User: What surface of the target does the binder cover? The target is a ribonuclease P protein component from an unclassified Verrucomicrobiota bacterium, and the binder is a nanobody.

Target sequence: MIGDPGAVESRGSAARPDIGLPRARRLTRTSGFQEAYGQGRKFVGRYMVLFLRNGPDAALRLGVVTSRKVGGAVARNRARRRIREVFRHARPDLTGAEDVVLVARAARREPSLDELRADFLALADRAGLRSATP

Starting nanobody: QVQLVESGGGLVQPRGSLRLSCAASGFTFDDYVMSWYRQAPGKEREMVSTILFDGSFINYSDSVKGRFTISRDNAKNTVYLHMNSLKPEDTAVYYCNAENYDGNPWGQGTQVTVSS

Here is the predicted structure of the unmutated complex.
């Protein structure tokens, strides 16, 4: 019963999704990003570009990149954090095992989290990451 | 309406060079991801290179990496593909593509032929 909160997820709670984004759910190696880009499966949204990466080690991991036009380090860190937040909450409802790379776009004004979420979900649908389940 | 017009194709000898251009009109060019694709006879269309909005992200297929260079001039609404060290296997119709959240227009293509 007693376990490290960071090592064991509770399973007794009703329908609580696992929204963690630990290192195992992150795509961090340069080769992984280059593989995603080279496979050519891209989907362009209003606020981000989604690339899929297939491979034997794919595990529905997230890599986040920001365009230099997003701004300085503070703005880029904020953009990455907001995209990770959107992905974390959506991840339990995603299907398949392909890794996802999201490239944050510069926007004329900062989108709300709801706008980012809607954009990501539309991209996920186009990419086949969500099943059309009745 | 978004329109894309490719130019610069032609016949070239092996190890020669060509520069393709794609002029875009009818949209805010800065908002589009620009790509070059190619299709050889009897083969599927394949990605050659992609350049994101501000030019800070660029990708090449393995078959052209190190030989081709993509660039964009947002003031002129134009994307370029500078092709060096051309090989017979680069022979194809080259297509310009623009993509954003709202659309995915294509050009009509320009023929590149690398003779042996």
């Amino acid at each position: 019963m007693i376990g490290d909160p960071g090592a064991v997820e509770s399973r007794g709670s009703a329908a609580r999704p696992d929204i963690g984004l630990p290192r195992a759910r992150r795509l961090t190696r340069t080769s992984g990003f280059q593989e995603a880009y080279g496979q050519g499966r891209k989907f362009v949204g209003r606020y981000m570009v989604l690339f899929l990466r297939n491979g034997p080690d794919a595990a529905l991991r997230l890599g986040v990149v920001t365009s230099r036009k997003v701004g300085g380090a503070v703005a880029r860190n904020r953009a990455r954090r907001r995209i990770r937040e959107v992905f974390r909450h959506a991840r339990p409802d995603l299907t398949g095992a392909e890794d996802v790379v999201l490239v944050a776009r510069a926007a004329r004004r900062e989108p709300s989290l709801d706008e980012l979420r809607a954009d990501f979900l539309a991209l996920a649908d186009r990419a086949g990451l969500r099943s059309a389940t009745p | 309406q978004v329109q894309l017009v490719e130019s610069g194709g032609g016949l070239v000898q092996p190890r020669g060079s060509l520069r393709l251009s794609c002029a875009a009109s009818g949209f805010t060019f800065d908002d589009y991801v620009m790509s070059w694709y190619r299709q050889a006879p009897g083969k599927e269309r394949e990605m050659v290179s992609t350049i994101l909005f501000d030019g800070s992200f660029i990708n090449y297929s393995d078959s052209v990496k190190g030989r081709f260079t993509i660039s964009r001039d947002n003031a002129k609404n134009t994307v370029y593909l500078h092709m060096n060290s051309l090989k017979p296997e680069d022979t194809a119709v080259y297509y310009c593509n623009a993509e954003n959240y709202d659309g995915n227009p294509w050009g009509q293509g320009t023929q590149v032929t690398v003779s042996s």

Reply: It covers exposed strands carrying the target's Lys42, Val44 and Val49, bordered by Tyr37 on a helix and by the basic residues Arg46, Lys69, Arg105 and Arg126. All structures and binding effects here are computed, with none measured. Numbering runs sequentially along each chain, without an antibody numbering scheme.

User: Consider nanobody asparagine 100 to glycine, in CDR3. Does it raise, lower or preserve binding?

Reply: It lowers predicted binding. Asn100 only grazes the target's Val44, yet the glycine candidate has no reliable pose. Asparagine may help shape the loop, though the contacts cannot establish that.

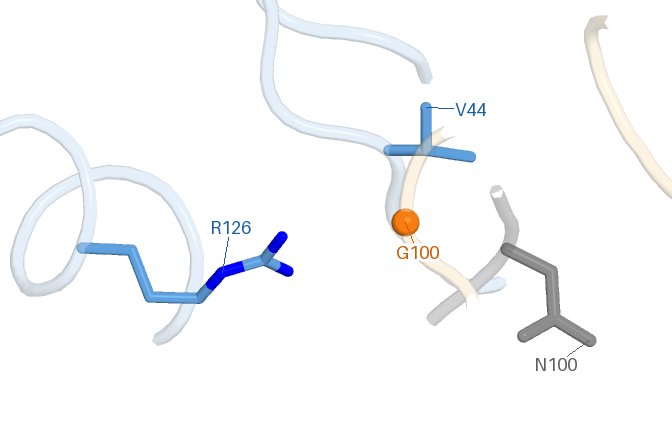
Asparagine 100 to glycine, overlaid on the earlier pose near target Val44 and Arg126, with the old side chain gray, the new orange and target residues blue. Here and below, any dashes link polar atoms that lie close in one sampled model; a bond that most other predictions lack is treated as absent in the text.

User: What does serine 56 to valine, in CDR2, do to affinity?

Reply: It leaves predicted affinity about the same. Ser56 brushes the target's Ser67, while valine finds no stable partner. The binder's Asp54 gains a hydrogen bond to the target's Arg68 backbone, but binder Val33 leaves target Val44. The starting design remains the current lead.

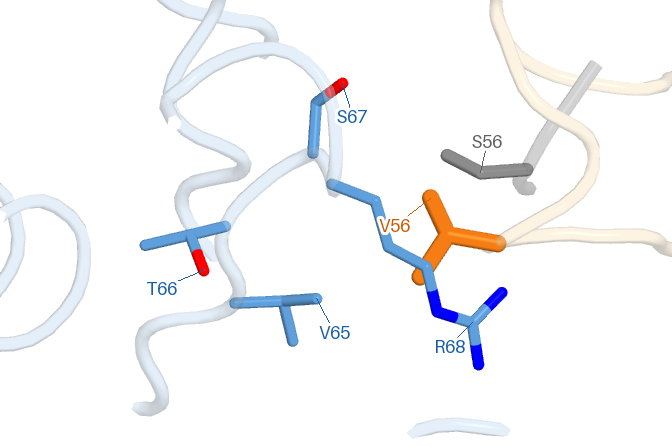
Serine 56 to valine, with target Val65, Thr66, Ser67 and Arg68.

User: Would a candidate combining phenylalanine 53 to tyrosine, phenylalanine 57 to valine, asparagine 59 to tyrosine and tyrosine 101 to lysine lose grip?

Reply: No, its grip is predicted to tighten, and it becomes the current lead. In CDR2, position 53 keeps the target's Arg105 but leaves Val44 and Val49, and position 57 leaves Tyr37. Tyr59 gives up asparagine's hydrogen bond to the Tyr37 backbone and lies against both Tyr37 and Gly38. In CDR3, Lys101 rests on the target's Gly45 and Arg46, as tyrosine does.

Elsewhere, binder Asp31 trades a backbone hydrogen bond with target Arg105 for a salt bridge, binder Ile58 reaches target Phe51, and binder Asn97 hydrogen-bonds to target Lys42, which binder Thr50 leaves. No single substitution can take the credit.

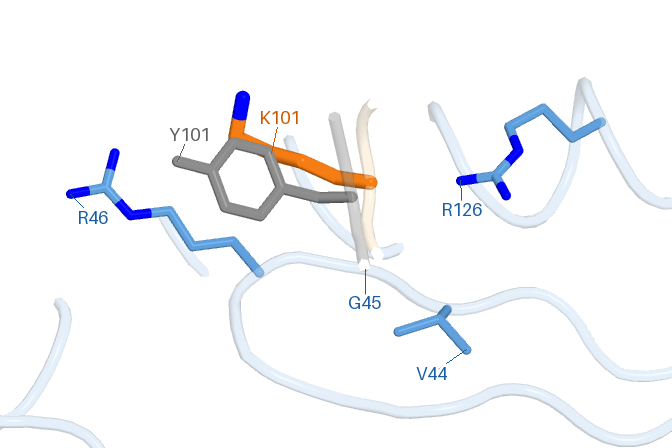
Tyrosine 101 to lysine, with target Val44, Gly45, Arg46 and Arg126.

User: I only have budget for improvements. Does tyrosine 53 to arginine qualify?

Reply: It doesn't; predicted binding falls sharply. Tyr53 lies against the target's Arg105, and with arginine there, no dependable pose emerges. Replacing an aromatic ring with a positive charge beside another plausibly causes repulsion.

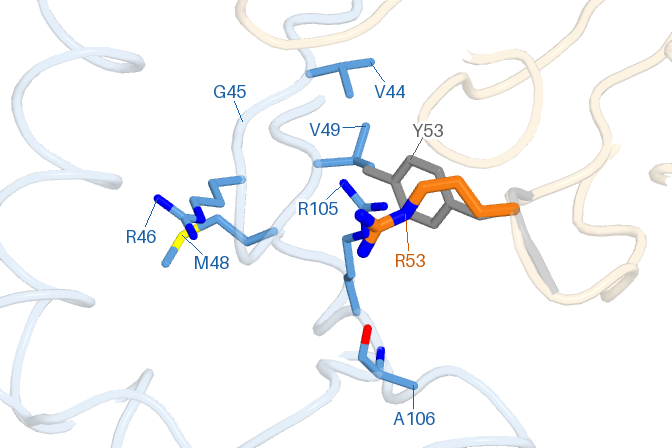
Tyrosine 53 to arginine, overlaid on the earlier pose near target Val44, Arg46, Val49 and Arg105.

User: Would glutamate 99 to aspartate, in CDR3, bind better or worse than the current lead?

Reply: Worse, by prediction. Glu99 forms salt bridges with the target's Lys42 and Arg126 and hydrogen-bonds to the Val44 backbone. Aspartate keeps the Lys42 bridge and touches Val44, but loses Arg126 and the hydrogen bond, while binder Lys101 leaves target Gly45. The charge is unchanged, so the shorter reach is the likely cause.

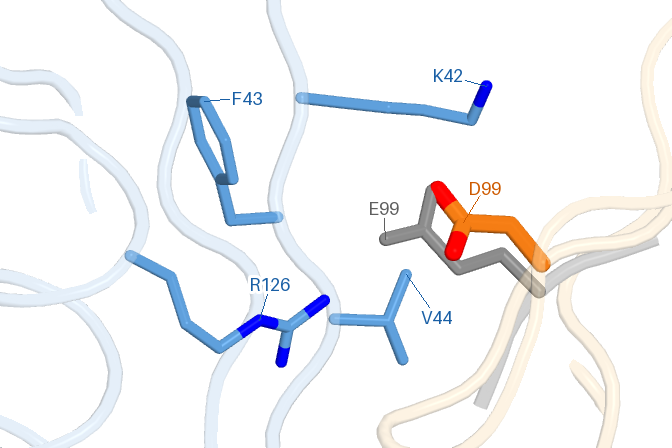
Glutamate 99 to aspartate, with target Lys42, Phe43, Val44 and Arg126.

User: Consider asparagine 100 to glutamine. Does binding rise, fall or hold?

Reply: It falls steeply in the prediction. Asn100 has only glancing contact with the target's Val44 and Arg126, but the glutamine candidate cannot be placed with confidence. Since both glycine and a longer amide fare badly, the loop may depend on asparagine's particular geometry.

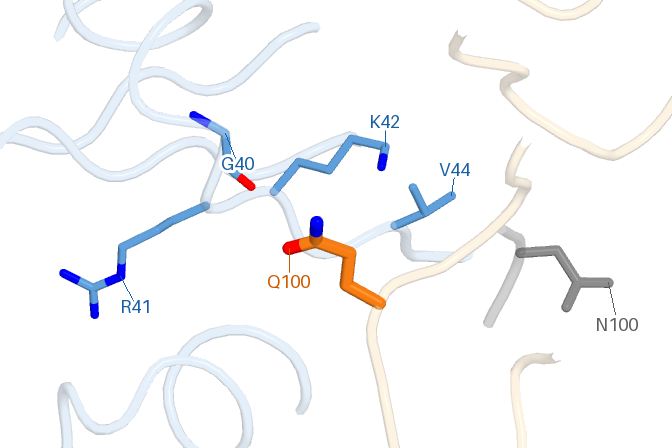
Asparagine 100 to glutamine, overlaid on the earlier pose near target Gly40, Arg41, Lys42 and Val44.

User: What happens to affinity with aspartate 31 to histidine, aspartate 54 to glutamine, isoleucine 58 to tryptophan and tyrosine 59 to phenylalanine together?

Reply: Predicted affinity drops greatly. In the current lead, Asp31 in CDR1 pairs with the target's Arg105, while Asp54 meets Lys69, Ile58 meets Phe51, and Tyr59 covers Tyr37 and Gly38. This candidate has no trustworthy pose. Removing acids beside a basic surface could hurt, as could tryptophan's bulk, but the effects cannot be separated.

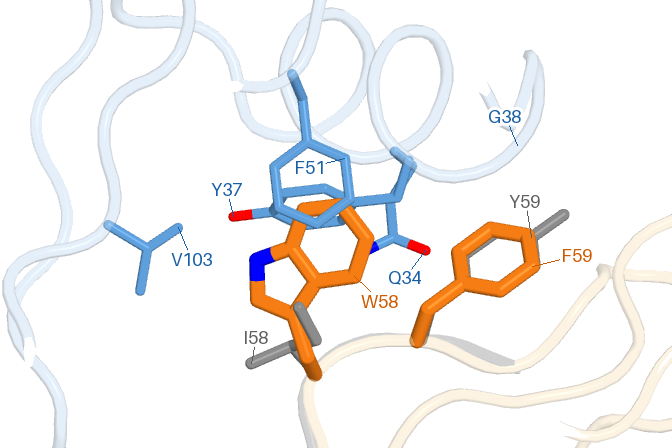
Isoleucine 58 to tryptophan and tyrosine 59 to phenylalanine, overlaid on the earlier pose near target Tyr37, Gly38, Phe51 and Val103.

User: Would the grip loosen with aspartate 30 to serine, tyrosine 53 to phenylalanine, tyrosine 59 to asparagine and lysine 101 to phenylalanine?

Reply: Yes, it is expected to loosen considerably. Beforehand, Asp30 skims the target's Arg105, Tyr53 leans on it, Tyr59 covers Tyr37 and Gly38, and Lys101 meets Gly45 and Arg46. Afterward, the pose is too uncertain to read. Phe53 and Asn59 both occur in the starting design, so the combination may matter, and no one substitution can be blamed.

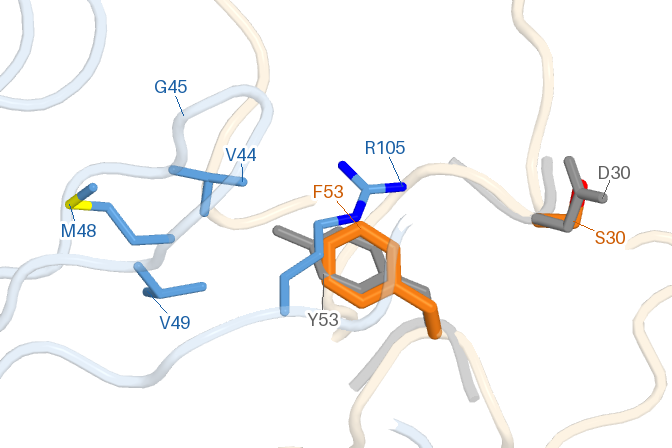
Tyrosine 53 to phenylalanine and aspartate 30 to serine, overlaid on the earlier pose near target Val44, Val49 and Arg105.

User: Does aspartate 54 to serine earn a place in my budget?

Reply: It doesn't; computed binding goes down. Serine still touches the target's Lys69 but lacks the negative charge that probably suits that neighbor. Binder Tyr53 also leaves target Arg105, although binder Asp31 gains a backbone hydrogen bond to it.

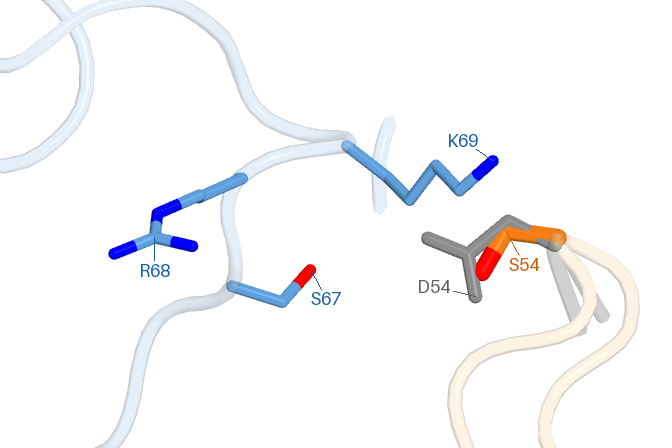
Aspartate 54 to serine, with target Ser67, Arg68 and Lys69.

User: Would leucine 52 to valine, in CDR2, bind better or worse than the current lead?

Reply: Far better, by prediction, and it becomes the current lead. Leu52 hardly reaches the target's Val49 and Val103, whereas valine sits against Phe51. Binder Tyr53 now meets target Val49 and Val103, and framework Met47 meets target Gly38. The smaller side chain may let the loop settle onto the hydrophobic strands. That apparently outweighs losing the binder's Asp31 salt bridge, Ile58 packing and Asn97 hydrogen bond.

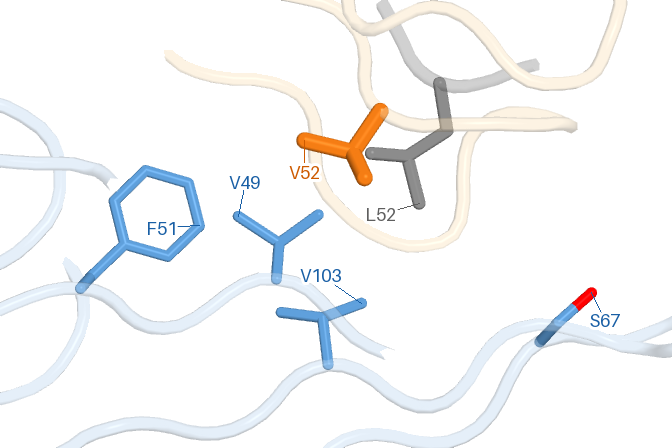
Leucine 52 to valine, with target Val49, Phe51, Ser67 and Val103.

User: Consider glycine 55 to tyrosine, also in CDR2. Does it raise, lower or preserve binding?

Reply: It lowers predicted binding substantially. Gly55 brushes the target's Arg68, and tyrosine makes no lasting contact. The binder's Met47, Tyr53 and Lys101 lose the target's Gly38, Val103 and Gly45, respectively. New contacts from binder Asp31, Val33 and Ser56 do not compensate. The loop may need glycine's backbone freedom.

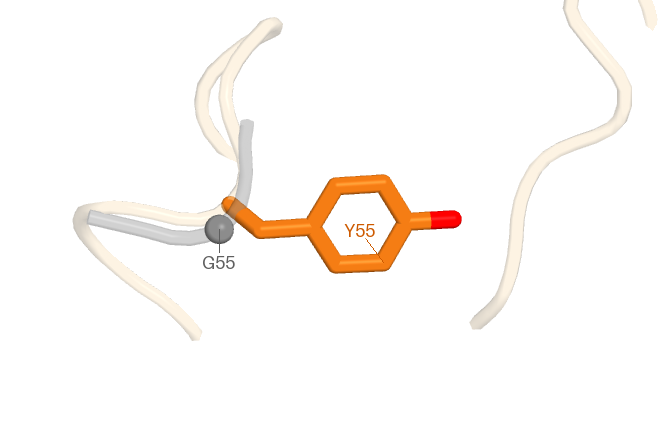
Glycine 55 to tyrosine, with no target residue close enough to draw.

User: What does aspartate 30 to asparagine, in CDR1, do to affinity?

Reply: It reduces predicted affinity. Neither residue holds a steady target contact, and binder Asp31 even regains its salt bridge to target Arg105, so the contacts don't explain this. Weaker long-range attraction to the basic surface is one possibility.

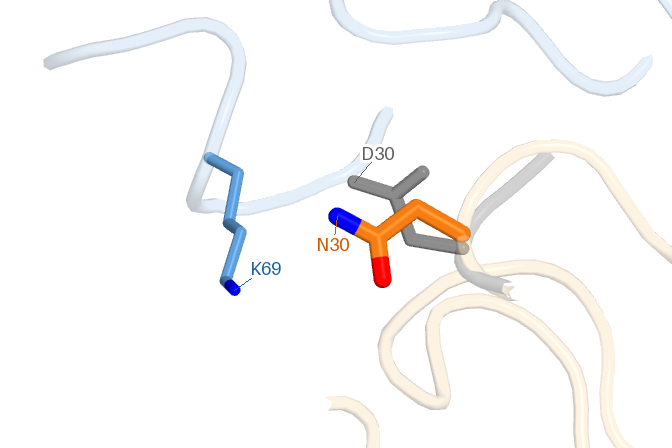
Aspartate 30 to asparagine, with target Lys69.

User: Would a candidate with aspartate 31 to glutamate, valine 33 to phenylalanine, valine 57 to proline and asparagine 100 to alanine lose grip?

Reply: Yes, its modelled grip is much looser. In the current lead, Val33 sits on the target's Lys42 and Val44, and Val57 on Tyr37 and Val103, while Asp31 and Asn100 only skim Arg105 and Val44. The candidate has no convincing pose. Crowding by phenylalanine, backbone strain from proline and the loss of Asn100 are all possible causes.

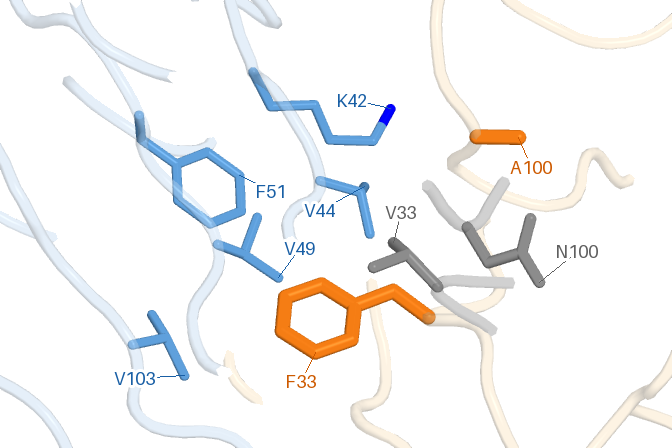
Valine 33 to phenylalanine and asparagine 100 to alanine, with target Lys42, Val44, Val49, Phe51 and Val103.

User: Does aspartate 31 to serine qualify for my budget?

Reply: It doesn't; predicted binding is essentially flat. Both residues only lightly touch the target's Arg105, suggesting that this charge contributes little in the current lead, which stays unchanged.

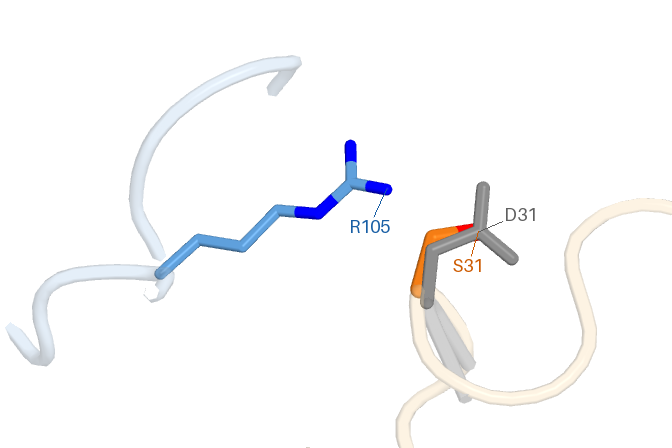
Aspartate 31 to serine, with target Arg105.

User: Would serine 56 to valine bind better or worse on the current lead?

Reply: Better, by prediction, so it is carried forward. Ser56 grazes the target's Val65 through Arg68 and Val103. Valine fits against Thr66, Ser67 and Val103, while binder Tyr53 gives up Val103. This substitution is neutral in the starting design, so the intervening changes probably bring position 56 close enough for a branched, nonpolar side chain to help.

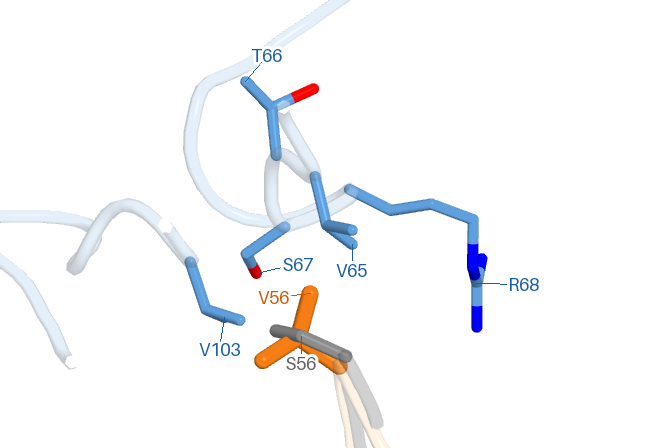
Serine 56 to valine, with target Val65, Thr66, Ser67, Arg68 and Val103.

User: Which design comes out best overall?

Reply: That last candidate, which is predicted to bind far better than the start, with a confidently modelled interface. It carries Val52, Tyr53, Val56, Val57, Tyr59 and Lys101.

Final nanobody: QVQLVESGGGLVQPRGSLRLSCAASGFTFDDYVMSWYRQAPGKEREMVSTIVYDGVVIYYSDSVKGRFTISRDNAKNTVYLHMNSLKPEDTAVYYCNAENKDGNPWGQGTQVTVSS

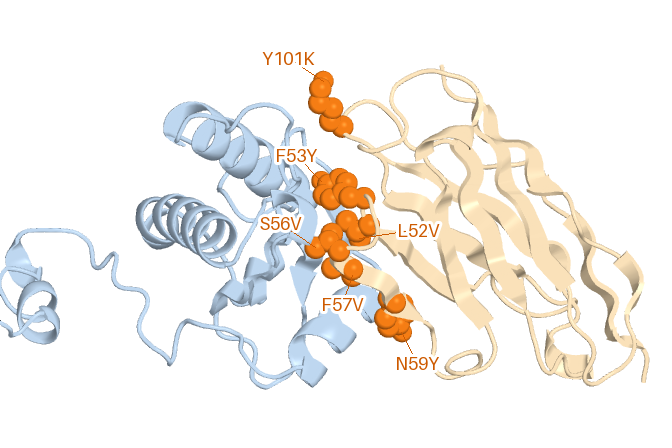
The final complex, with the target pale blue, the binder pale orange and side chains that differ from the start as orange spheres.

User: What does this target want from a binder?

Reply: The predictions favor compact hydrophobic residues on the strands and acids facing the basic rim. The binder's Val52 meets the target's Phe51, Val56 and Val57 share Val103, and Val33 covers Lys42 and Val44. Aromatic Tyr53 spans Val49, Ala104 and Arg105, while Tyr59 covers Tyr37 and Gly38 and Lys101 rests on Gly45 and Arg46, although these arrive together and their individual benefits are unresolved.

Binder position 99 favors glutamate, long enough to bridge the target's Lys42 and Arg126. Binder Asp54 and Asp30 form salt bridges with target Lys69 and Arg105 in the final model, whereas position 31 tolerates serine. The predictions argue against neutralizing Asp30 or Asp54, shortening Glu99, putting arginine at 53, and replacing Gly55 or Asn100, which seem to matter despite scant contact with the target.